# Substitutions in a nanobody designed against Ubiquitin-like protein 3

Target, Ubiquitin-like protein 3: MSSHVPADMINLRLILVSGKTKEFLFSPNDSASDIAKHVYDNWPMDWEEEQVSSPNILRLIYQGRFLHGNVTLGALKLPFGKTTVMHLVARETLPEPNSQGQRNREKTGESNCCVIL

Starting nanobody (both chains are numbered sequentially): EVQLVESGGGVVQPGGSLRLSCAASGFTGDILYMYWYRQAAGIERELIASIAIGVPPRYVDSVKGRFTISRDNSENTMYLQMNSLRAEDTGLYYCASAILIEDGDRVHLGYYWGQGTLVTVSS

This is the structural model for those sequences.
């Protein structure tokens, strides 16, 4: 059962790899980078076990694709008043915040070692 | 096809040590989480350790200080160093992983299990 979302806001349900979820309200002007930083800065208490070291490693996945950091919710044409589901994942770092979150990001041996297991 | 393969199980005396390995293969993409579970006879499988990008390793209380989870980022391999083993550590040890699979320009998050490696701490 979902709650009614304000008509001028976009409700995102974010899902962690652990399966935990939390809903956040955003405006159409918020970008993927804004969302990642907001969630990092307002990290839920019940997500303590999943706390990451930096907002820069957080990425959003929507409909099977990573969102580029500068993409706004408005550009995705998400419905107002409805809940949209996205995955929030921590991915081994990109070289810089504006590198578009490429899935095939180069792995370097030392300085930016992929945290693969 | 994604595979997780555990190794390193065996028979050891109380107080001894073993090092388990879990190798992941058969995919293009990133490993996000890796886990060790164990299952003793007649008991539900329990999570005992986990490791993930940007998150400190975590352990269940019964193994803290004795077990160390680690990973080799160059070989998609995770390890569990088990020290000061006790009879109650006997069981089947499973590797599990959350893996972000790349397929063209799309990504898919999948959860995978190994077949397990047996650890016996002899009394």
């Amino acid at each position: 059962m979902s709650s009614h979302v304000p008509a001028d806001m976009i409700n995102l349900r974010l899902i962690l790899v652990s399966g935990k979820t939390k809903e956040f309200l955003f405006s159409p002007n918020d970008s993927a980078s804004d969302i990642a930083k907001h969630v990092y800065d307002n990290w839920p208490m019940d997500w303590e076990e999943e706390q990451v070291s930096s907002p820069n490693i957080l990425r959003l996945i929507y409909q099977g694709r990573f969102l580029h950091g500068n993409v706004t919710l408005g550009a995705l044409k998400l419905p107002f008043g409805k809940t949209t589901v996205m995955h929030l994942v921590a991915r081994e770092t990109l070289p810089e915040p504006n590198s578009q979150g490429q899935r095939n990001r180069e792995k370097t041996g030392e300085s930016n070692c992929c945290v693969i297991l | 096809e994604v595979q997780l393969v555990e190794s390193g199980g065996g028979v050891v005396q109380p107080g001894g040590s073993l090092r388990l390995s879990c190798a992941a293969s058969g995919f293009t993409g990133d490993i996000l989480y890796m886990y060790w579970y164990r299952q003793a006879a007649g008991i539900e499988r329990e999570l005992i350790a986990s490791i993930a990008i940007g998150v400190p390793p975590r352990y269940v209380d019964s193994v803290k200080g004795r077990f160390t989870i680690s990973r080799d980022n160059s070989e998609n391999t995770m390890y569990l160093q088990m020290n000061s083993l006790r009879a109650e550590d006997t069981g089947l040890y499973y590797c599990a992983s959350a893996i972000l699979i790349e397929d063209g320009d799309r990504v898919h998050l999948g959860y995978y299990w190994g077949q397990g490696t047996l650890v016996t701490v002899s009394s």

All structures and binding outcomes described here are computed predictions, not experimental measurements.

## Trial 1: L32M and L100R

Together, L32M in CDR1 and L100R in CDR3 are predicted to be highly detrimental to binding relative to the starting design, which remains the parent sequence. Binder Leu32 originally lies against target Val17 and Val89, and binder Leu100 against target Ile61 and Phe66. The variant cannot be placed reliably on the target. A charged arginine plausibly suits this hydrophobic surface poorly, but the effects of the two substitutions cannot be separated.

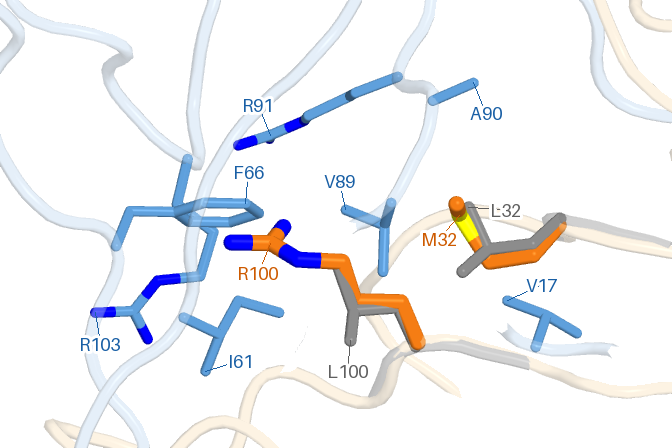
L32M and L100R overlaid on the parent pose, with old side chains gray, new ones orange, and target residues including Val17, Ile61, Phe66 and Val89 blue. Here and below, any dashes link polar atoms that lie close in one sampled model; the text follows the consensus of the predictions, so the two can differ.

## Trial 2: H108S

The predicted consequence of H108S is preserved binding, and the parent sequence is retained. Neither histidine nor serine at this CDR3 position touches the target consistently, which may explain the tolerance. The pose shifts, bringing binder Asp30 against target Arg91 and binder Val107 against target Gly64, without evident benefit.

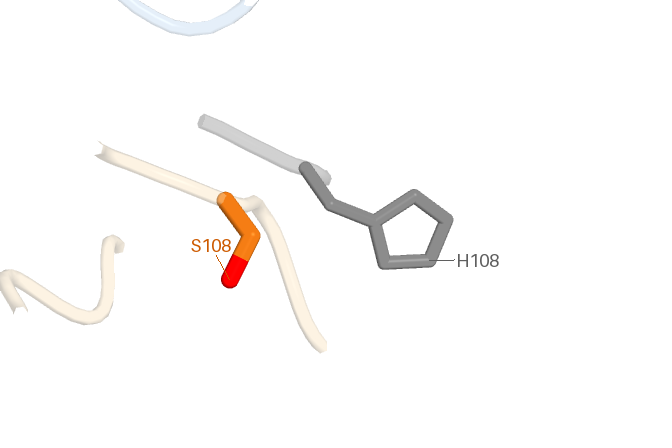
H108S, with no target residue near enough to be drawn.

## Trial 3: D30E

The D30E variant is predicted to associate with the target more readily than the parent sequence, and replaces it. Asp30 in CDR1 forms a salt bridge with target Arg91. Glutamate keeps that bridge and also packs against the arginine, perhaps through the reach of its extra methylene. The pose also moves, and binder Arg106 ceases to pack against target Arg65, so the gain may not be purely local.

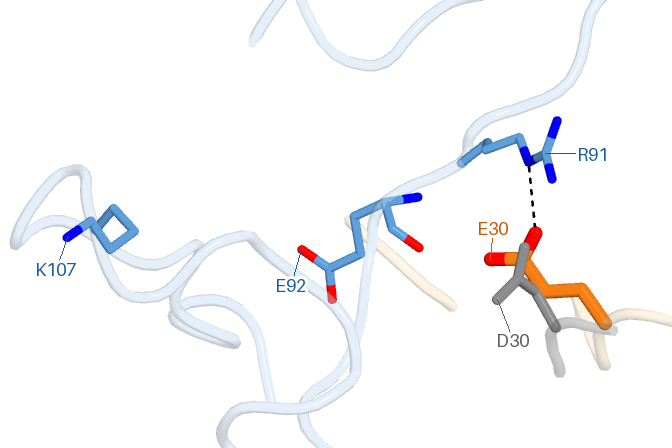
D30E beside target Arg91, Glu92 and Lys107.

## Trial 4: G54E

Relative to the parent sequence, G54E is expected to make the nanobody a poorer binder, and it is not kept. Gly54 in CDR2 forms a backbone-to-backbone hydrogen bond with target Ser53. In a shifted pose, the glutamate loses this bond, rests against target Ile57 and approaches target Glu92. Both the missing bond and repulsion between the carboxylates could contribute.

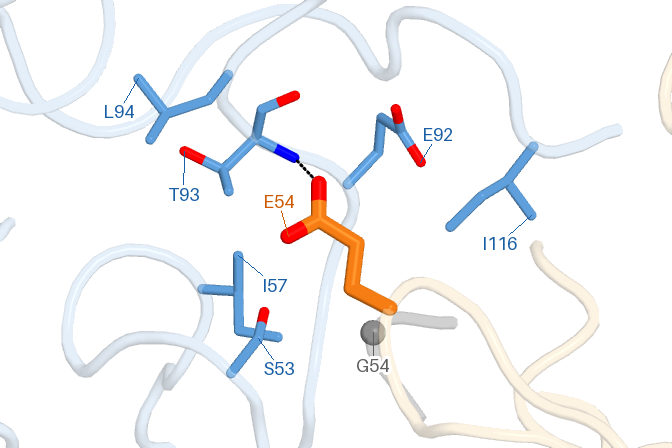
G54E with nearby target residues, including Ser53, Ile57 and Glu92.

## Trial 5: L100W

Next to the parent sequence, the L100W variant is predicted to bind far worse and is discarded. Leu100 in CDR3 sits against target Phe66, whereas the tryptophan variant has no dependable bound structure. Since tryptophan is also hydrophobic, the result suggests that size and shape matter at this position.

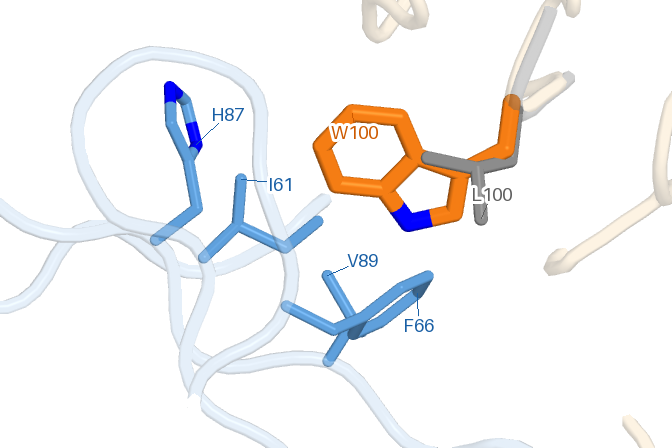
L100W overlaid on the parent pose, beside target Ile61, Phe66, His87 and Val89.

## Trial 6: I53T and P56R

With I53T and P56R in CDR2, the binder's modelled hold on the target is stronger, and both enter the parent sequence. Binder Ile53 contacts target Arg91 and Glu92, while the smaller, polar threonine retains only Glu92. Binder residue 56 merely grazes target Gln51, whether proline or arginine. As the pose shifts, binder Val55 meets target Glu50, and binder Arg58 hydrogen-bonds to the backbone of target Glu48. These neighboring contacts may account for the gain, but neither substitution can be credited alone.

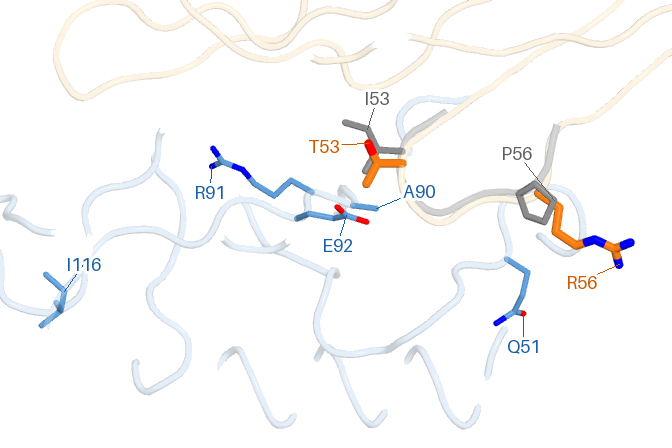
I53T and P56R near target Gln51, Ala90, Arg91 and Glu92.

## Trial 7: L109I

L109I is predicted to benefit binding relative to the parent sequence and is carried forward. Leu109 in CDR3 touches target Val17, in a loop. With isoleucine the pose changes, and the side chain instead meets target His87, on a strand. Branching closer to the backbone may give a better fit there while preserving hydrophobic character.

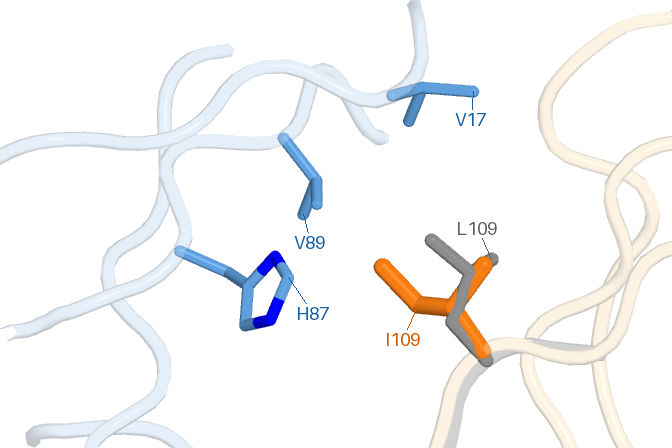
L109I beside target Val17, His87 and Val89.

## Trial 8: G54Y and V107N

The computed consequence of G54Y with V107N is greatly weakened binding, and neither is kept. Binder Tyr54 gives up the backbone bond to target Ser53, lying instead across target Ile57, Ala90, Arg91 and Glu92 and bonding to the Glu92 backbone. In CDR3, Asn107 keeps valine's contact with target Phe66 and backbone pairing with target Gly64, and adds a hydrogen bond to Gly64, but loses target Ile61.

In the altered pose, binder Leu32 also leaves target Val89, and binder Thr53 leaves target Glu92. The new contacts apparently fail to offset these losses, although each substitution's share is unknown.

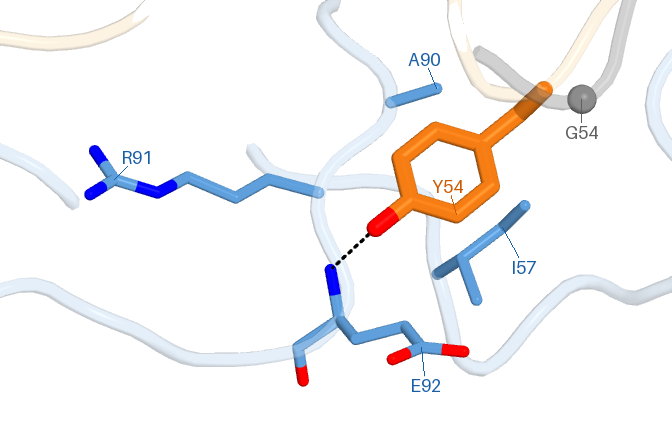
G54Y near target Ile57, Ala90, Arg91 and Glu92, with the parent binder overlaid on the variant pose.

## Trial 9: Y33A

The Y33A variant is expected to associate with the target about as readily as the parent sequence, which stays in place. Tyr33 in CDR1 rests against target Val17, which alanine scarcely reaches. The pose adjusts, and binder Thr53 gains contact with target Ala90. Either the aromatic ring contributes little or the adjustment compensates for its removal.

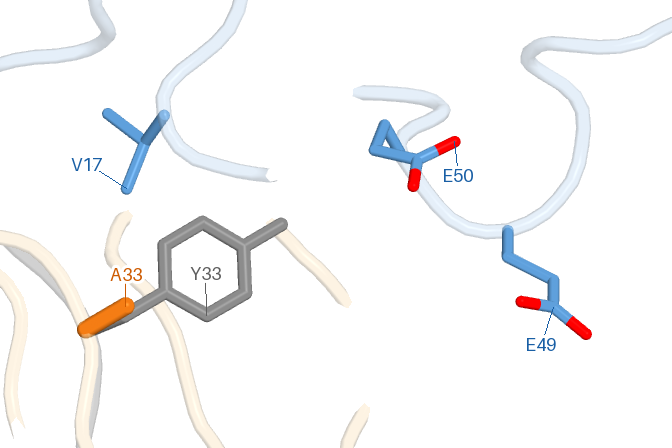
Y33A beside target Val17, Glu49 and Glu50.

## Trial 10: L100Y

Relative to the parent sequence, L100Y yields a much poorer predicted binder and is rejected. Tyrosine maintains leucine's contact with target Phe66 and adds packing and a hydrogen bond with target Arg91, so the contacts do not explain the loss. Taken with L100W, the result suggests that this CDR3 position accommodates large aromatic rings poorly.

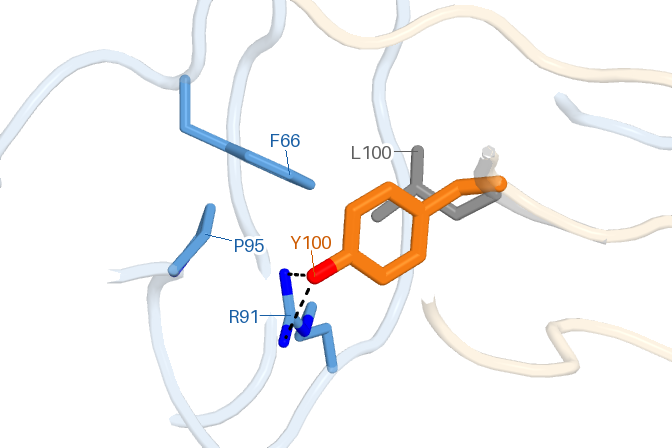
L100Y near target Phe66, Arg91 and Pro95, with the parent binder overlaid on the variant pose.

## Trial 11: E30D

Next to the parent sequence, the E30D revertant is predicted to bind about equally well, so binder Glu30 stays. Aspartate preserves the salt bridge with target Arg91 but loses the additional packing. The advantage of glutamate in trial 3 therefore seems to depend on the rest of the binder, which has since changed.

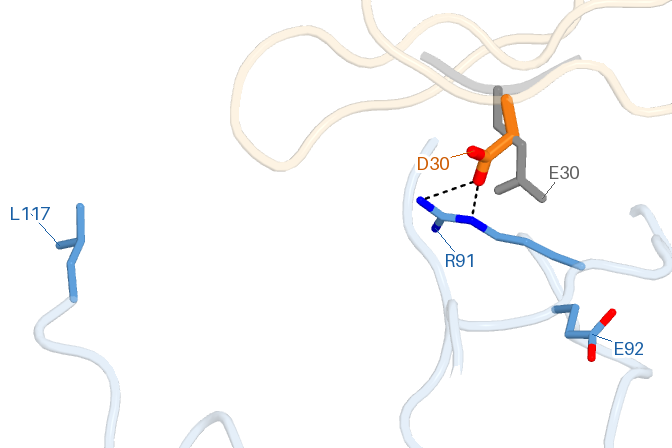
E30D beside target Arg91, Glu92 and Leu117.

## Trial 12: G54H

In the G54H variant, the binder's computed hold on the target is weaker, and glycine is retained. Histidine contacts target Ile57, Ala90 and Glu92 and bonds to the Glu92 backbone, but forfeits the bond to target Ser53. Binder Leu100 and Glu102 gain packing and a salt bridge, respectively, with target Arg91, while binder Leu32 and Thr53 lose target Val89 and Glu92. Every replacement tried for binder Gly54 removes the bond to target Ser53, suggesting that a large side chain prevents this close backbone approach.

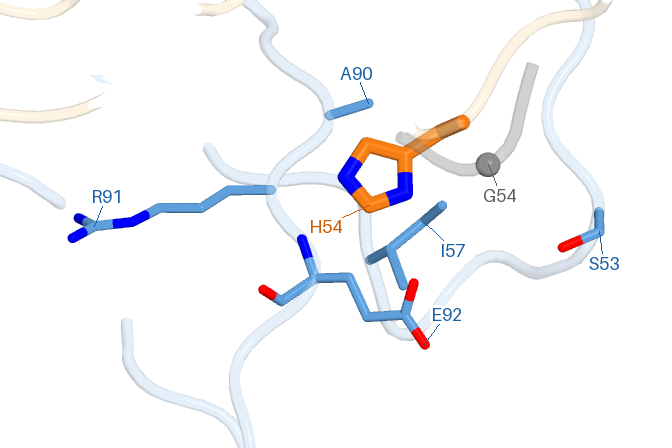
G54H among target Ser53, Ile57, Ala90, Arg91 and Glu92.

## Trial 13: A98T

A98T is predicted to be strongly detrimental relative to the parent sequence and is not adopted. Ala98 in CDR3 only brushes target Val17, whereas threonine packs against it. That closer contact does not itself explain the loss. One possibility is that a branched, hydroxyl-bearing side chain crowds a small hydrophobic space.

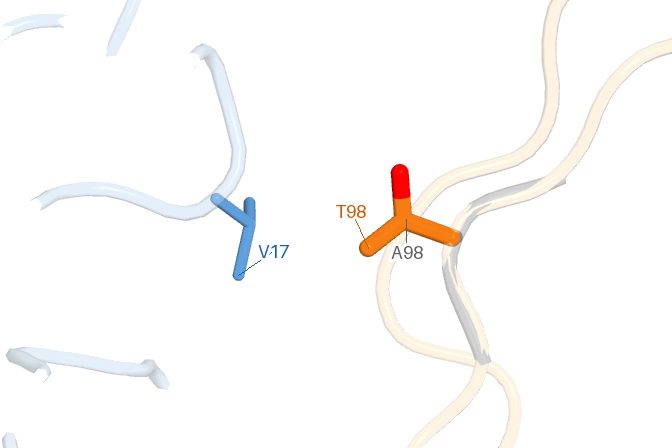
A98T beside target Val17.

## Trial 14: V107W

The modelled consequence of V107W is weakened binding, leaving the parent sequence unchanged. Tryptophan keeps the backbone bond to target Gly64 and contact with target Phe66, but exchanges target Ile61 for Pro95. The pose shifts, and binder Leu100 gains contact with target Arg91. Both replacements tried for binder Val107 lose target Ile61, hinting that compact valine fits this hydrophobic patch better.

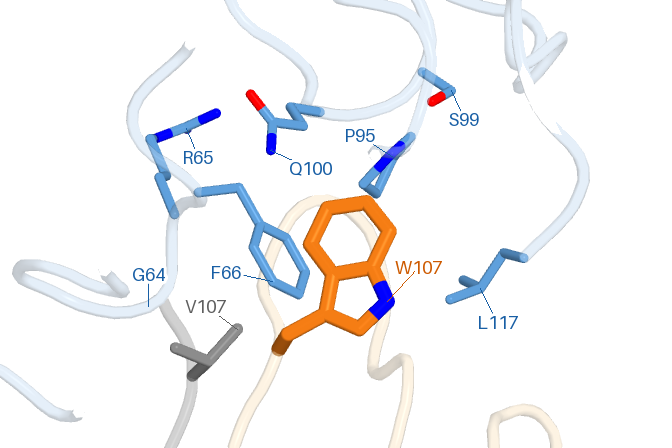
V107W with nearby target residues, including Gly64, Arg65, Phe66 and Pro95.

## Trial 15: T53I

The T53I revertant is predicted to associate about as readily as the parent sequence, which keeps threonine. Both of these branched CDR2 side chains lie against target Glu92, so the hydroxyl appears dispensable. The gain in trial 6 may thus owe more to P56R, although the intervening L109I substitution leaves this uncertain.

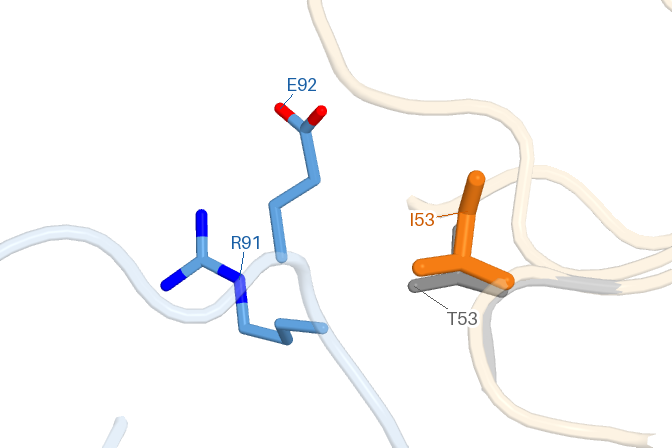
T53I beside target Arg91 and Glu92.

## Trial 16: Y33I

Relative to the parent sequence, Y33I is expected to give a poorer binder and is set aside. Isoleucine still contacts target Val17, and binder Thr53 gains target Ala90, but binder Leu32 loses target Val89. Because alanine is tolerated here, disturbance of the neighboring leucine is a more plausible cause than removal of the ring.

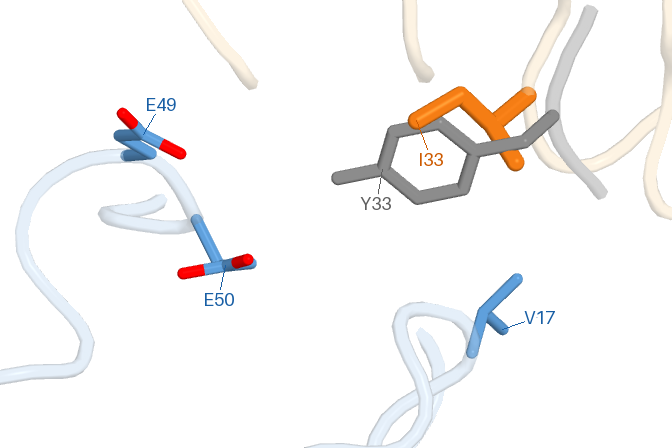
Y33I beside target Val17, Glu49 and Glu50.

## Trial 17: I109N

Next to the parent sequence, the I109N variant is computed to bind far worse and is dropped. Binder Ile109 rests against target His87, while asparagine leaves the bound arrangement too uncertain to assign contacts. Leucine and isoleucine both support a defined interface, which suggests that this position needs a nonpolar side chain.

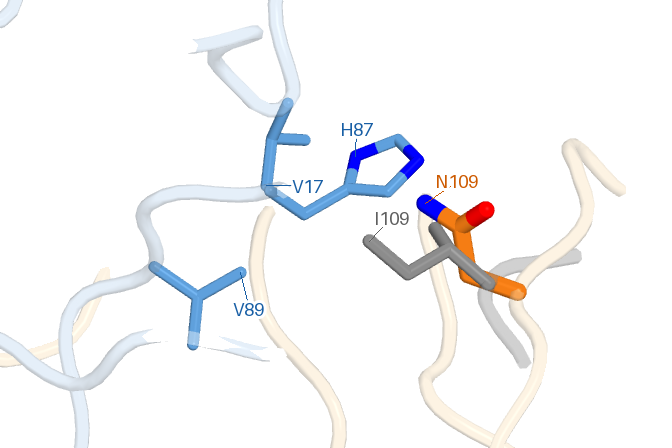
I109N overlaid on the parent pose, beside target Val17, His87 and Val89.

## Trial 18: Y33P and R106K

With Y33P and R106K, the binder's predicted hold on the target is much weaker, and neither is retained. Binder Pro33 still touches target Val17, but binder Leu32 loses both target Val17 and Val89. In CDR3, Lys106 replaces arginine's hydrogen bond to the target Gln63 backbone with packing against target Gly64 and Arg65, and remains near the latter's like charge. Proline may distort CDR1 and the lost bond may matter, but their contributions are unresolved.

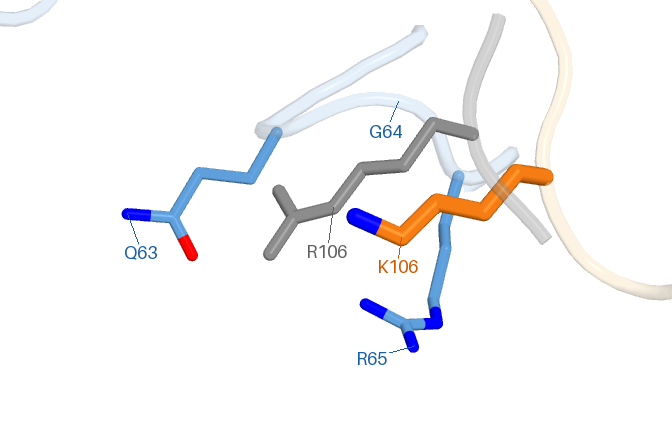
R106K beside target Gln63, Gly64 and Arg65.

## Final design: D30E, I53T, P56R and L109I

The best design carries these four substitutions. Its interface is confidently modelled, and it is predicted to bind far better than the starting nanobody.

Final sequence: EVQLVESGGGVVQPGGSLRLSCAASGFTGEILYMYWYRQAAGIERELIASIATGVRPRYVDSVKGRFTISRDNSENTMYLQMNSLRAEDTGLYYCASAILIEDGDRVHIGYYWGQGTLVTVSS

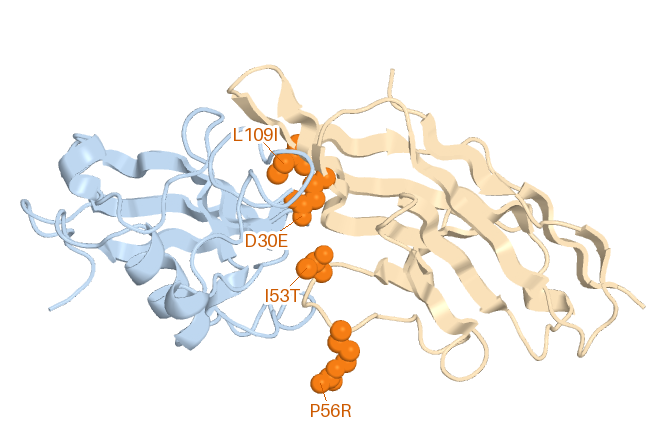
The final complex, with the target pale blue, the binder pale orange, and the side chains introduced by D30E, I53T, P56R and L109I as orange spheres.

The predictions favor aliphatic side chains of moderate size across the target's strands and adjoining loops: binder Leu32 against target Val17 and Val89, Leu100 against target Phe66, Val107 against target Ile61 and Phe66, and Ile109 against target His87. They also favor small binder residues at Ala98 and Gly54, the latter pairing its backbone with target Ser53.

Around these contacts, the favored design sets an acidic residue 30 against target Arg91 and Asp105 against target Arg65. Binder Arg58, Arg106, Val107 and Tyr111 hydrogen-bond to the target backbone. Binder Arg56 is worth retaining despite little direct contact, while isoleucine at 53, alanine at 33 and serine at 108 appear tolerated.

In the binder, the predictions disfavor large side chains at 54, bulky aromatics at 100 or 107, threonine at 98, asparagine at 109, and changes that pull Leu32 away from the target. Added contacts alone are a poor guide, as several variants gain them and are still predicted to bind worse.